Scientist: The target is FliS from Photobacterium, a chaperone for flagellin. Our starting design is an 80-residue minibinder.

Target sequence: MKELHQLEHRIKAMVVMEEYPEEFPEQLQTLVAARHEMVKTILADEKTLTRQKFDEVQQRTREIKHLLEQNRSRIKEKLLIAKKGKKSVSIYQMYQK

Starting binder: SLKEKIEELKKELKELAKEVDPEAIEAAKKIVKETMEEVKNRFKPNPEMVEFILEQAILGIDALLLIKDVKELREEKKKQ

Co-folded model of the target and the binder:
């Protein structure tokens, strides 16, 4: 449980960074995969699985998903701006002829 | 609800499939296959447990989608 919280904290900390390090794709994929395996292990351990633990993991899953969606929207906006700036330069160059 | 989660998974997969990124598509296919096996083999049909497992799969796909967009942004900036 404590290890799962530490993984989730790392995932959240990475996802909310304003700028992502070069190794972000590999690191995020590794952390998310590791979290997934831990959640599967928790579900399989019927002796220790409680209703509270089940609900808490599900709530944190939704929180992480929400952060992924929010920050994906931020990245999509940056991508649009990068593509739009490219189009604007091309139009400007055409007019200077 | 379970219906809403299934539709969400379908929507995420459809969005990923629109992109030209075979690595992300293969990773998403693997997530879906492993999720279905876990539902079928490890957990008897319990709607609440199925929803839980599907939500974990959707999180994985959302991470892949973010990664894809980050890579695309980096490629676009390199064209400068």

What does the site look like?

Colleague: It is a long, mostly helical surface, with hydrophobic residues such as F24, V39, F54, L68 and I75 bordered by charged ones such as R62, K65, E69 and R72. The binder lays its third helix along it. All structures and outcomes here come from computation, with no experimental measurement behind them.

Scientist: Each variant is compared with the template, meaning the best design so far. Would R74W help or hurt the interaction?

Colleague: Neither, according to the prediction. Binder R74, late in the third helix, hydrogen-bonds to the target's loop backbone at Y20, P21 and E22. Tryptophan instead lies against those residues and P25, so added packing may offset the lost bonds. The template stays.

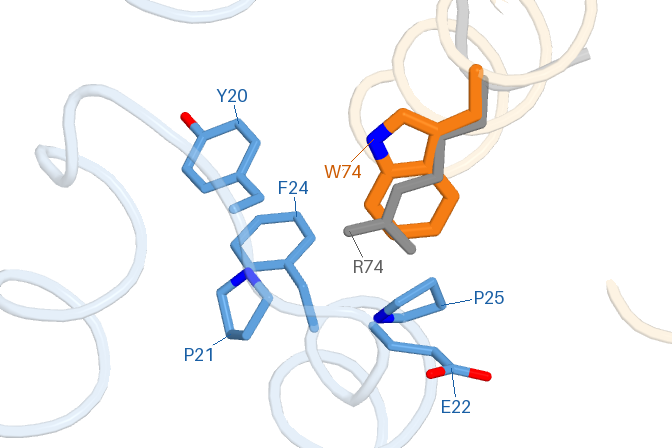
R74W beside target Y20, P21, E22, F24 and P25, with the old side chain gray, the new one orange and target residues blue. Each close-up shows one of several predicted models, with close polar atoms joined by dashes; a bond that most other predictions lack is treated as absent in the text.

Scientist: Does the E8Q variant lose affinity for the target?

Colleague: No, predicted affinity is preserved. Binder E8, in the first helix, forms a salt bridge with target K65 but sits near the negative E69. Neutral glutamine only grazes K65, giving up an attraction and a repulsion that may cancel. We keep E8.

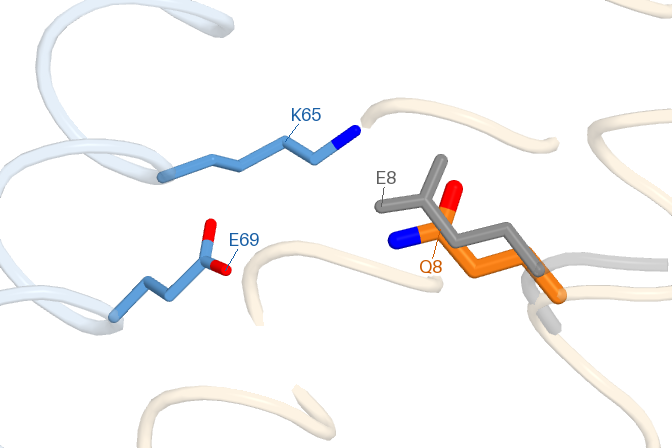
E8Q with target K65 and E69.

Scientist: So if I introduce F52L and Q56N, does binding go down?

Colleague: No, it holds steady in the model. Both sit early in the third helix. Leucine keeps phenylalanine's contacts with target L43, F54, V57 and Q58, but loses V39. The shorter asparagine still hydrogen-bonds to target R35 and trades bonds to Q58 and T61 for H36. The pair is not adopted.

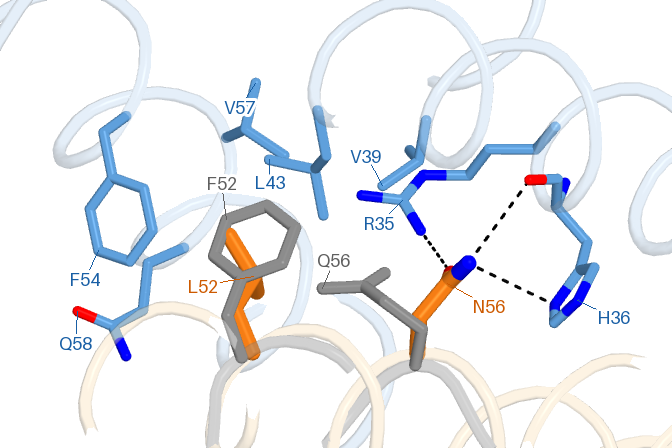
F52L and Q56N with target R35, H36, V39, L43, F54, V57 and Q58.

Scientist: Compare the variant carrying E48F and F52S with the template: which binds more tightly?

Colleague: Neither; their predictions look equivalent. Binder position 48 loses its salt bridge to target R51, and the new ring only brushes F54. Serine at 52 gives up most of the hydrophobic contacts, though it touches target F54 and hydrogen-bonds to Q58. The contacts don't explain why this costs so little. The template stands.

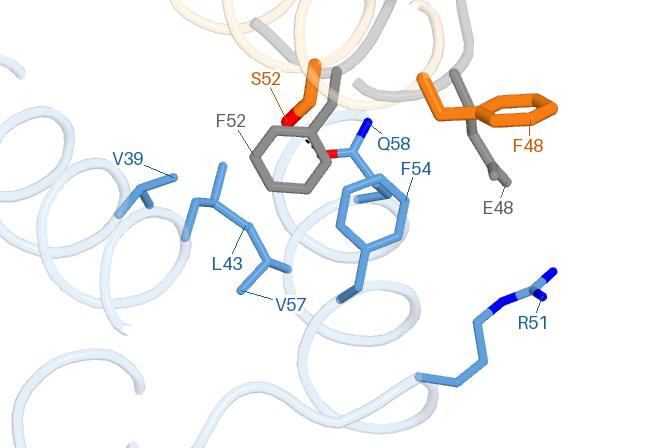
E48F and F52S with target V39, L43, R51, F54, V57 and Q58.

Scientist: Can you tell me whether binding gets worse or better with E55R?

Colleague: Most likely neither, as modelled. Binder E55, in the third helix, pairs with target R62. Arginine still rests against Q58 and R62, but now brings a like charge. New salt bridges elsewhere, including binder E19 to target R72, may compensate. We keep E55.

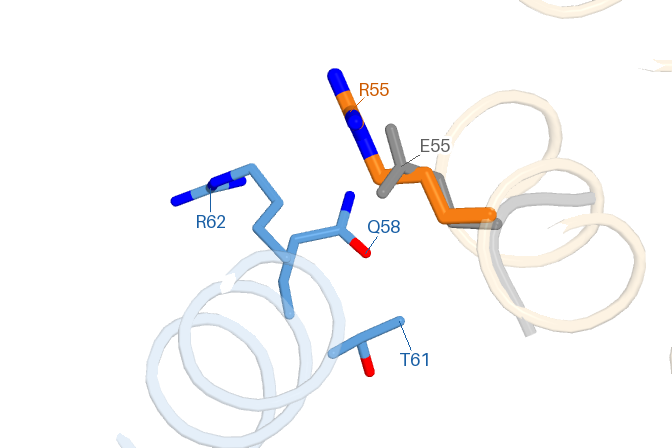
E55R with target Q58, T61 and R62.

Scientist: What happens to binding if we go with E15P and A27M?

Colleague: The prediction is roughly unchanged. Proline removes the first helix's salt bridges from position 15 to target R72 and K76, and it generally strains helices. In the second helix, methionine reaches target Q29, which alanine hardly meets. A loss and a gain could be balancing, and neither mutation is kept.

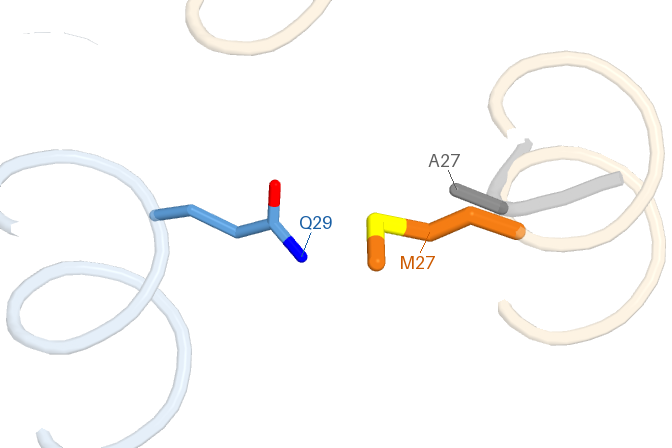
A27M with target Q29.

Scientist: Would Q56T with D62E help or hurt?

Colleague: Neither is expected. Threonine loses binder Q56's hydrogen bonds to target R35, Q58 and T61. Midway along the third helix, binder D62 pairs with target K65 and lies near E69. The longer glutamate loses that salt bridge and remains by E69. Binder E12 picks up K65, perhaps cushioning the loss. The template is unchanged.

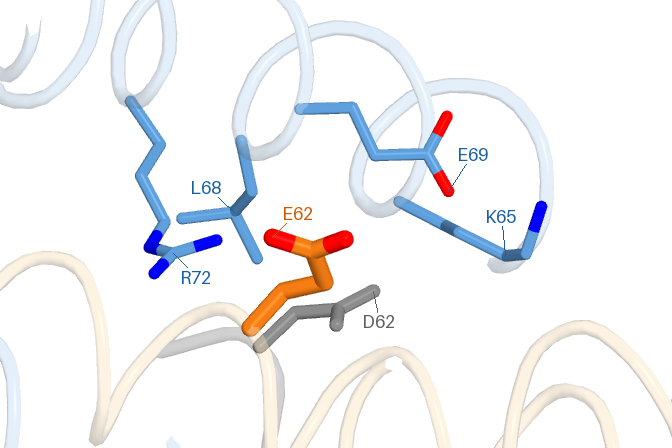
D62E with target K65, L68, E69 and R72.

Scientist: Does the E55A variant lose affinity?

Colleague: No, computed affinity is preserved. Alanine drops the salt bridge to target R62 and only skims Q58 and T61. Since both reversing and removing the charge are tolerated, that bridge seems dispensable. Alanine offers no advantage, so E55 stays.

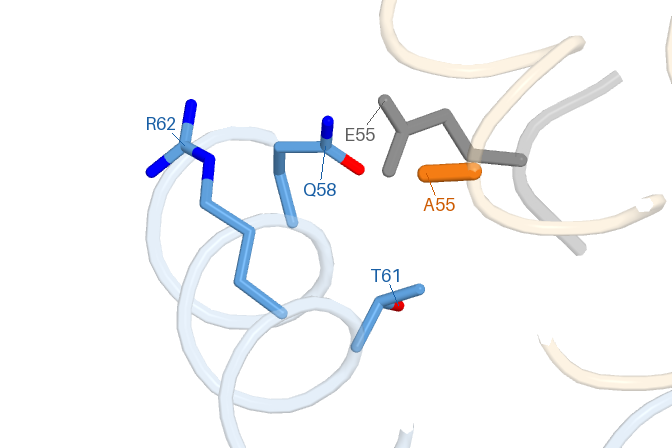
E55A with target Q58, T61 and R62.

Scientist: So if I introduce D62E with L66F, does binding go down?

Colleague: No, predicted binding holds steady. Glutamate again loses target K65 and sits against E69. Binder L66, a helical turn further on, nestles among target V15, F24, R72 and I75, and phenylalanine extends this to Y20, L68 and N71. There appears to be room for a ring, but the pair brings no net gain and is set aside.

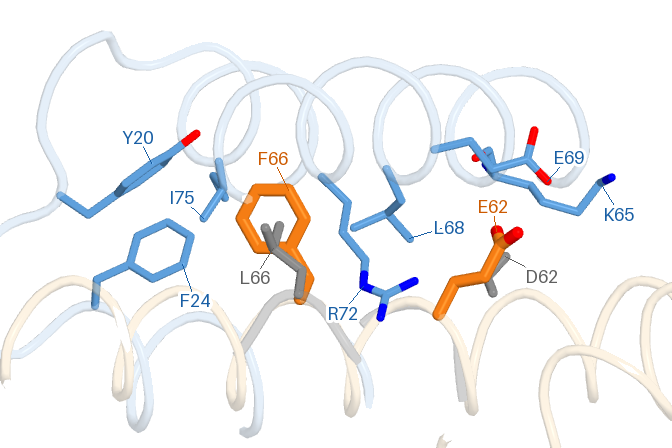
L66F and D62E with target Y20, F24, K65, L68, E69, R72 and I75.

Scientist: Compare the variant carrying F52L and D62S with the template: which binds more tightly?

Colleague: The variant does, in the prediction. Leucine again holds target L43, F54, V57 and Q58. Serine touches target K65 and L68 without putting a negative charge beside E69, while binder E12 forms a salt bridge to K65. Relief of that repulsion is plausible, since the variants with glutamate here retain it and gain nothing. Still, neither mutation appears alone, so the credit belongs to the pair. This becomes the template.

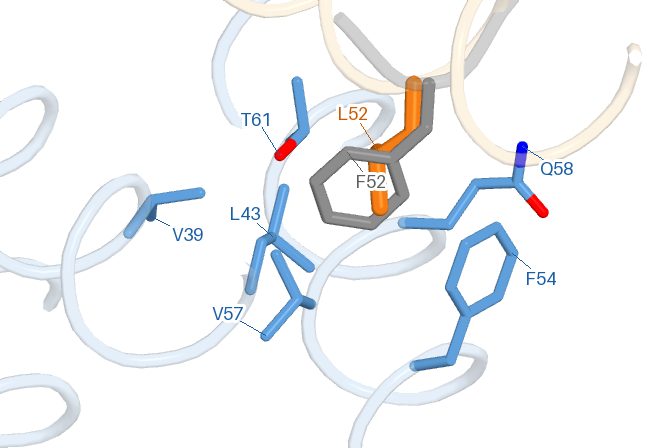
F52L with target V39, L43, F54, V57, Q58 and T61.

Scientist: Does binding get worse or better with Q80M?

Colleague: Most likely neither, going by the model. Q80, the binder's last residue, hydrogen-bonds to the backbone of target A82. Methionine loses that bond and makes only glancing contact. Chain ends are often mobile, which may be why it matters little. We keep Q80.

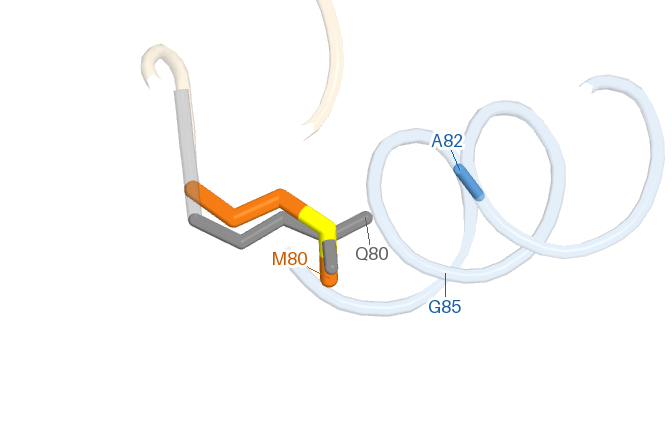
Q80M with target A82 and G85.

Scientist: What happens if we go with E76A?

Colleague: Little changes in predicted binding. Binder E76, near the end of the third helix, leans on target L79, A82 and K83. Alanine gives up most of that contact but suits a helix well, so the long side chain seems optional. The template keeps E76.

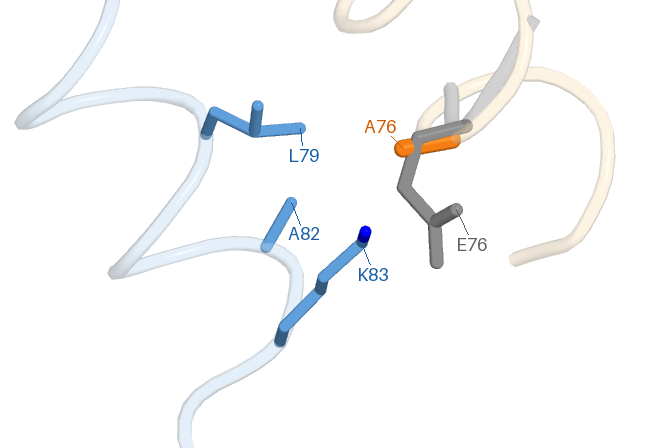
E76A with target L79, A82 and K83.

Scientist: Would S62R with E76G help or hurt?

Colleague: They are predicted to hurt. Arginine gains a salt bridge to target E69 and a hydrogen bond to the K65 backbone, but binder E8 and E12 both lose their salt bridges to K65. Glycine has no lasting target contact and may loosen the helix in a way alanine would not. Either mutation could be responsible, and both are dropped.

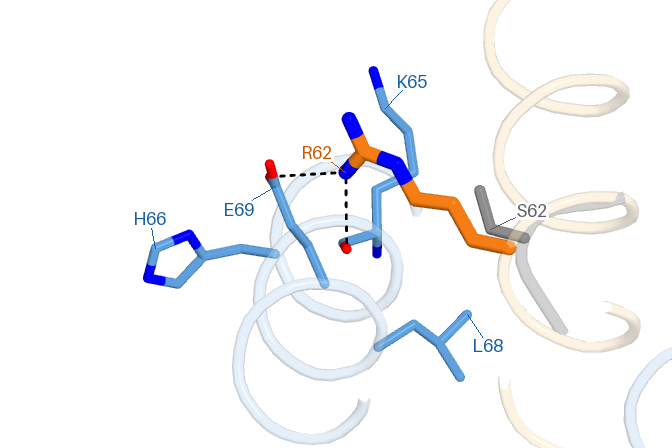
S62R with target K65, H66, L68 and E69.

Scientist: Does the R42L variant lose affinity?

Colleague: No, it gains predicted affinity. Binder R42, in the loop before the third helix, hydrogen-bonds to the backbone of target L43, whereas leucine makes no persistent target contact. Nearby, binder E38 now touches and hydrogen-bonds to target H36. The effect may be indirect, through how the loop and second helix settle, since leucine's own contacts don't explain it. R42L joins the template.

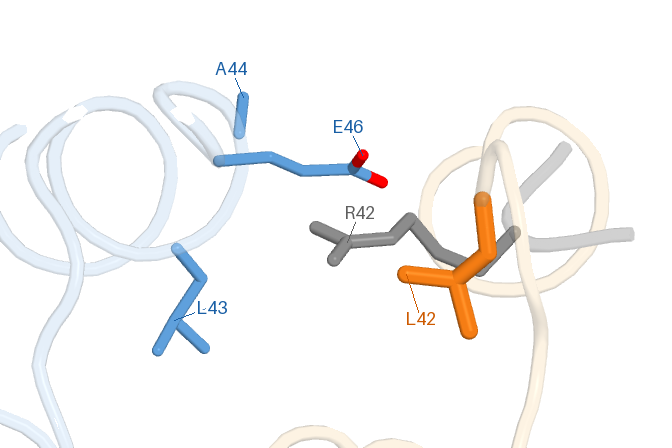
R42L with target L43, A44 and E46.

Scientist: So if I introduce A27I and I58A, does binding go down?

Colleague: Yes, it drops sharply in the prediction. Binder position 27 only brushes target Q29 before and after, and position 58, in the third helix, still touches target K65. Binder E15 loses its salt bridge to target K76, but such modest changes hardly account for the drop. A branched residue at 27 or lost bulk at 58 might disturb the binder's own packing. We can't separate them, and neither is kept.

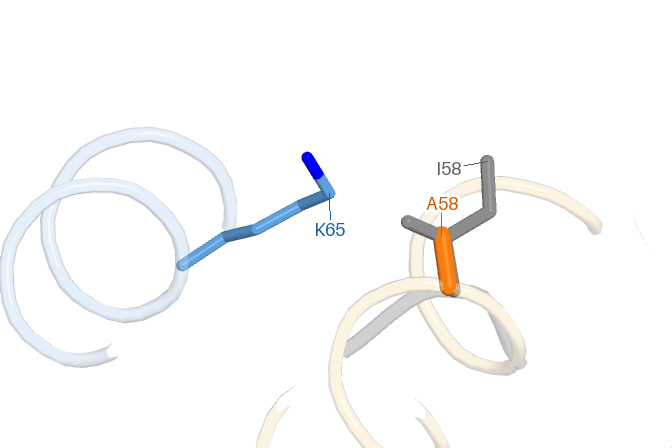
I58A with target K65.

Scientist: Compare the K79N variant with the template: which binds more tightly?

Colleague: Neither; they are modelled as equivalent. At the tip of the binder's third helix, lysine and asparagine both make only marginal contact with target K86, so removing the charge probably changes little. K79 stays.

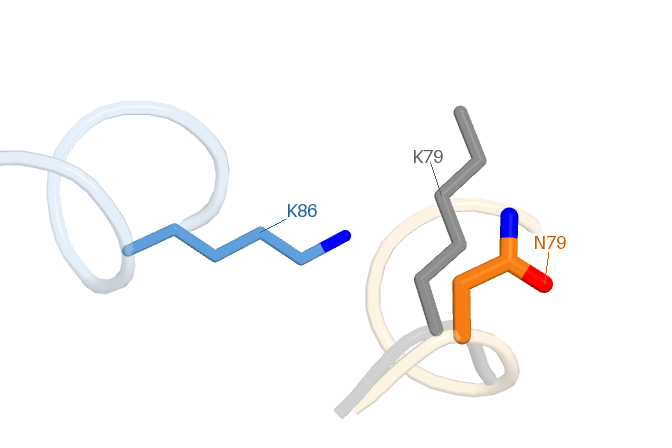
K79N with target K86.

Scientist: Which design comes out best overall?

Colleague: The one carrying R42L, F52L and D62S. It is predicted to bind far better than the starting design, with a confidently modelled interface.

Final binder: SLKEKIEELKKELKELAKEVDPEAIEAAKKIVKETMEEVKNLFKPNPEMVELILEQAILGISALLLIKDVKELREEKKKQ

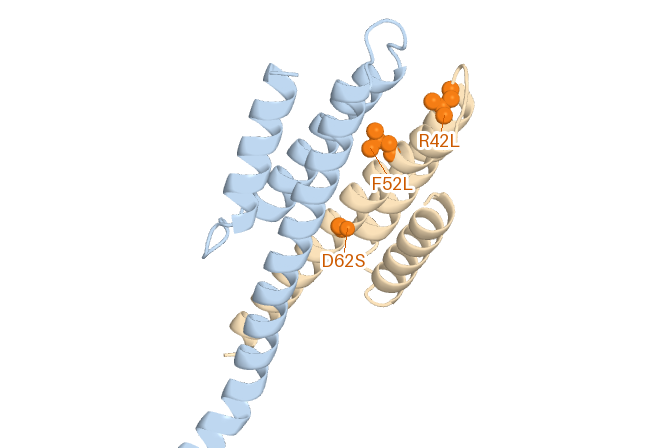
The final complex, with the target pale blue, the binder pale orange and the side chains that differ from the start as orange spheres.

Scientist: What does this target want from a binder, then?

Colleague: The predictions favor a long helix with a hydrophobic face. Binder M49 and L52 cover the target patch around L43 and F54, L59 meets I64 and L68, A63 and I67 meet L28, and L66, V70 and L73 gather around I75. Most of these are never mutated, so their role is inferred from contacts, and position 52 accepts smaller residues.

Around that face, acidic binder residues meet target K65, R72 and K76, while Q56 and R74 supply hydrogen bonds. Many polar contacts prove replaceable, including those at binder positions 8, 55, 74 and 80, and extra bulk at 66 or 74 brings no evident gain.

The favored combination has a small, neutral serine at 62 together with leucine at 52, plus leucine in place of arginine at loop position 42. The predictions argue against S62R with E76G, and most strongly against A27I with I58A, so keep alanine at 27 and isoleucine at 58 until their effects can be told apart.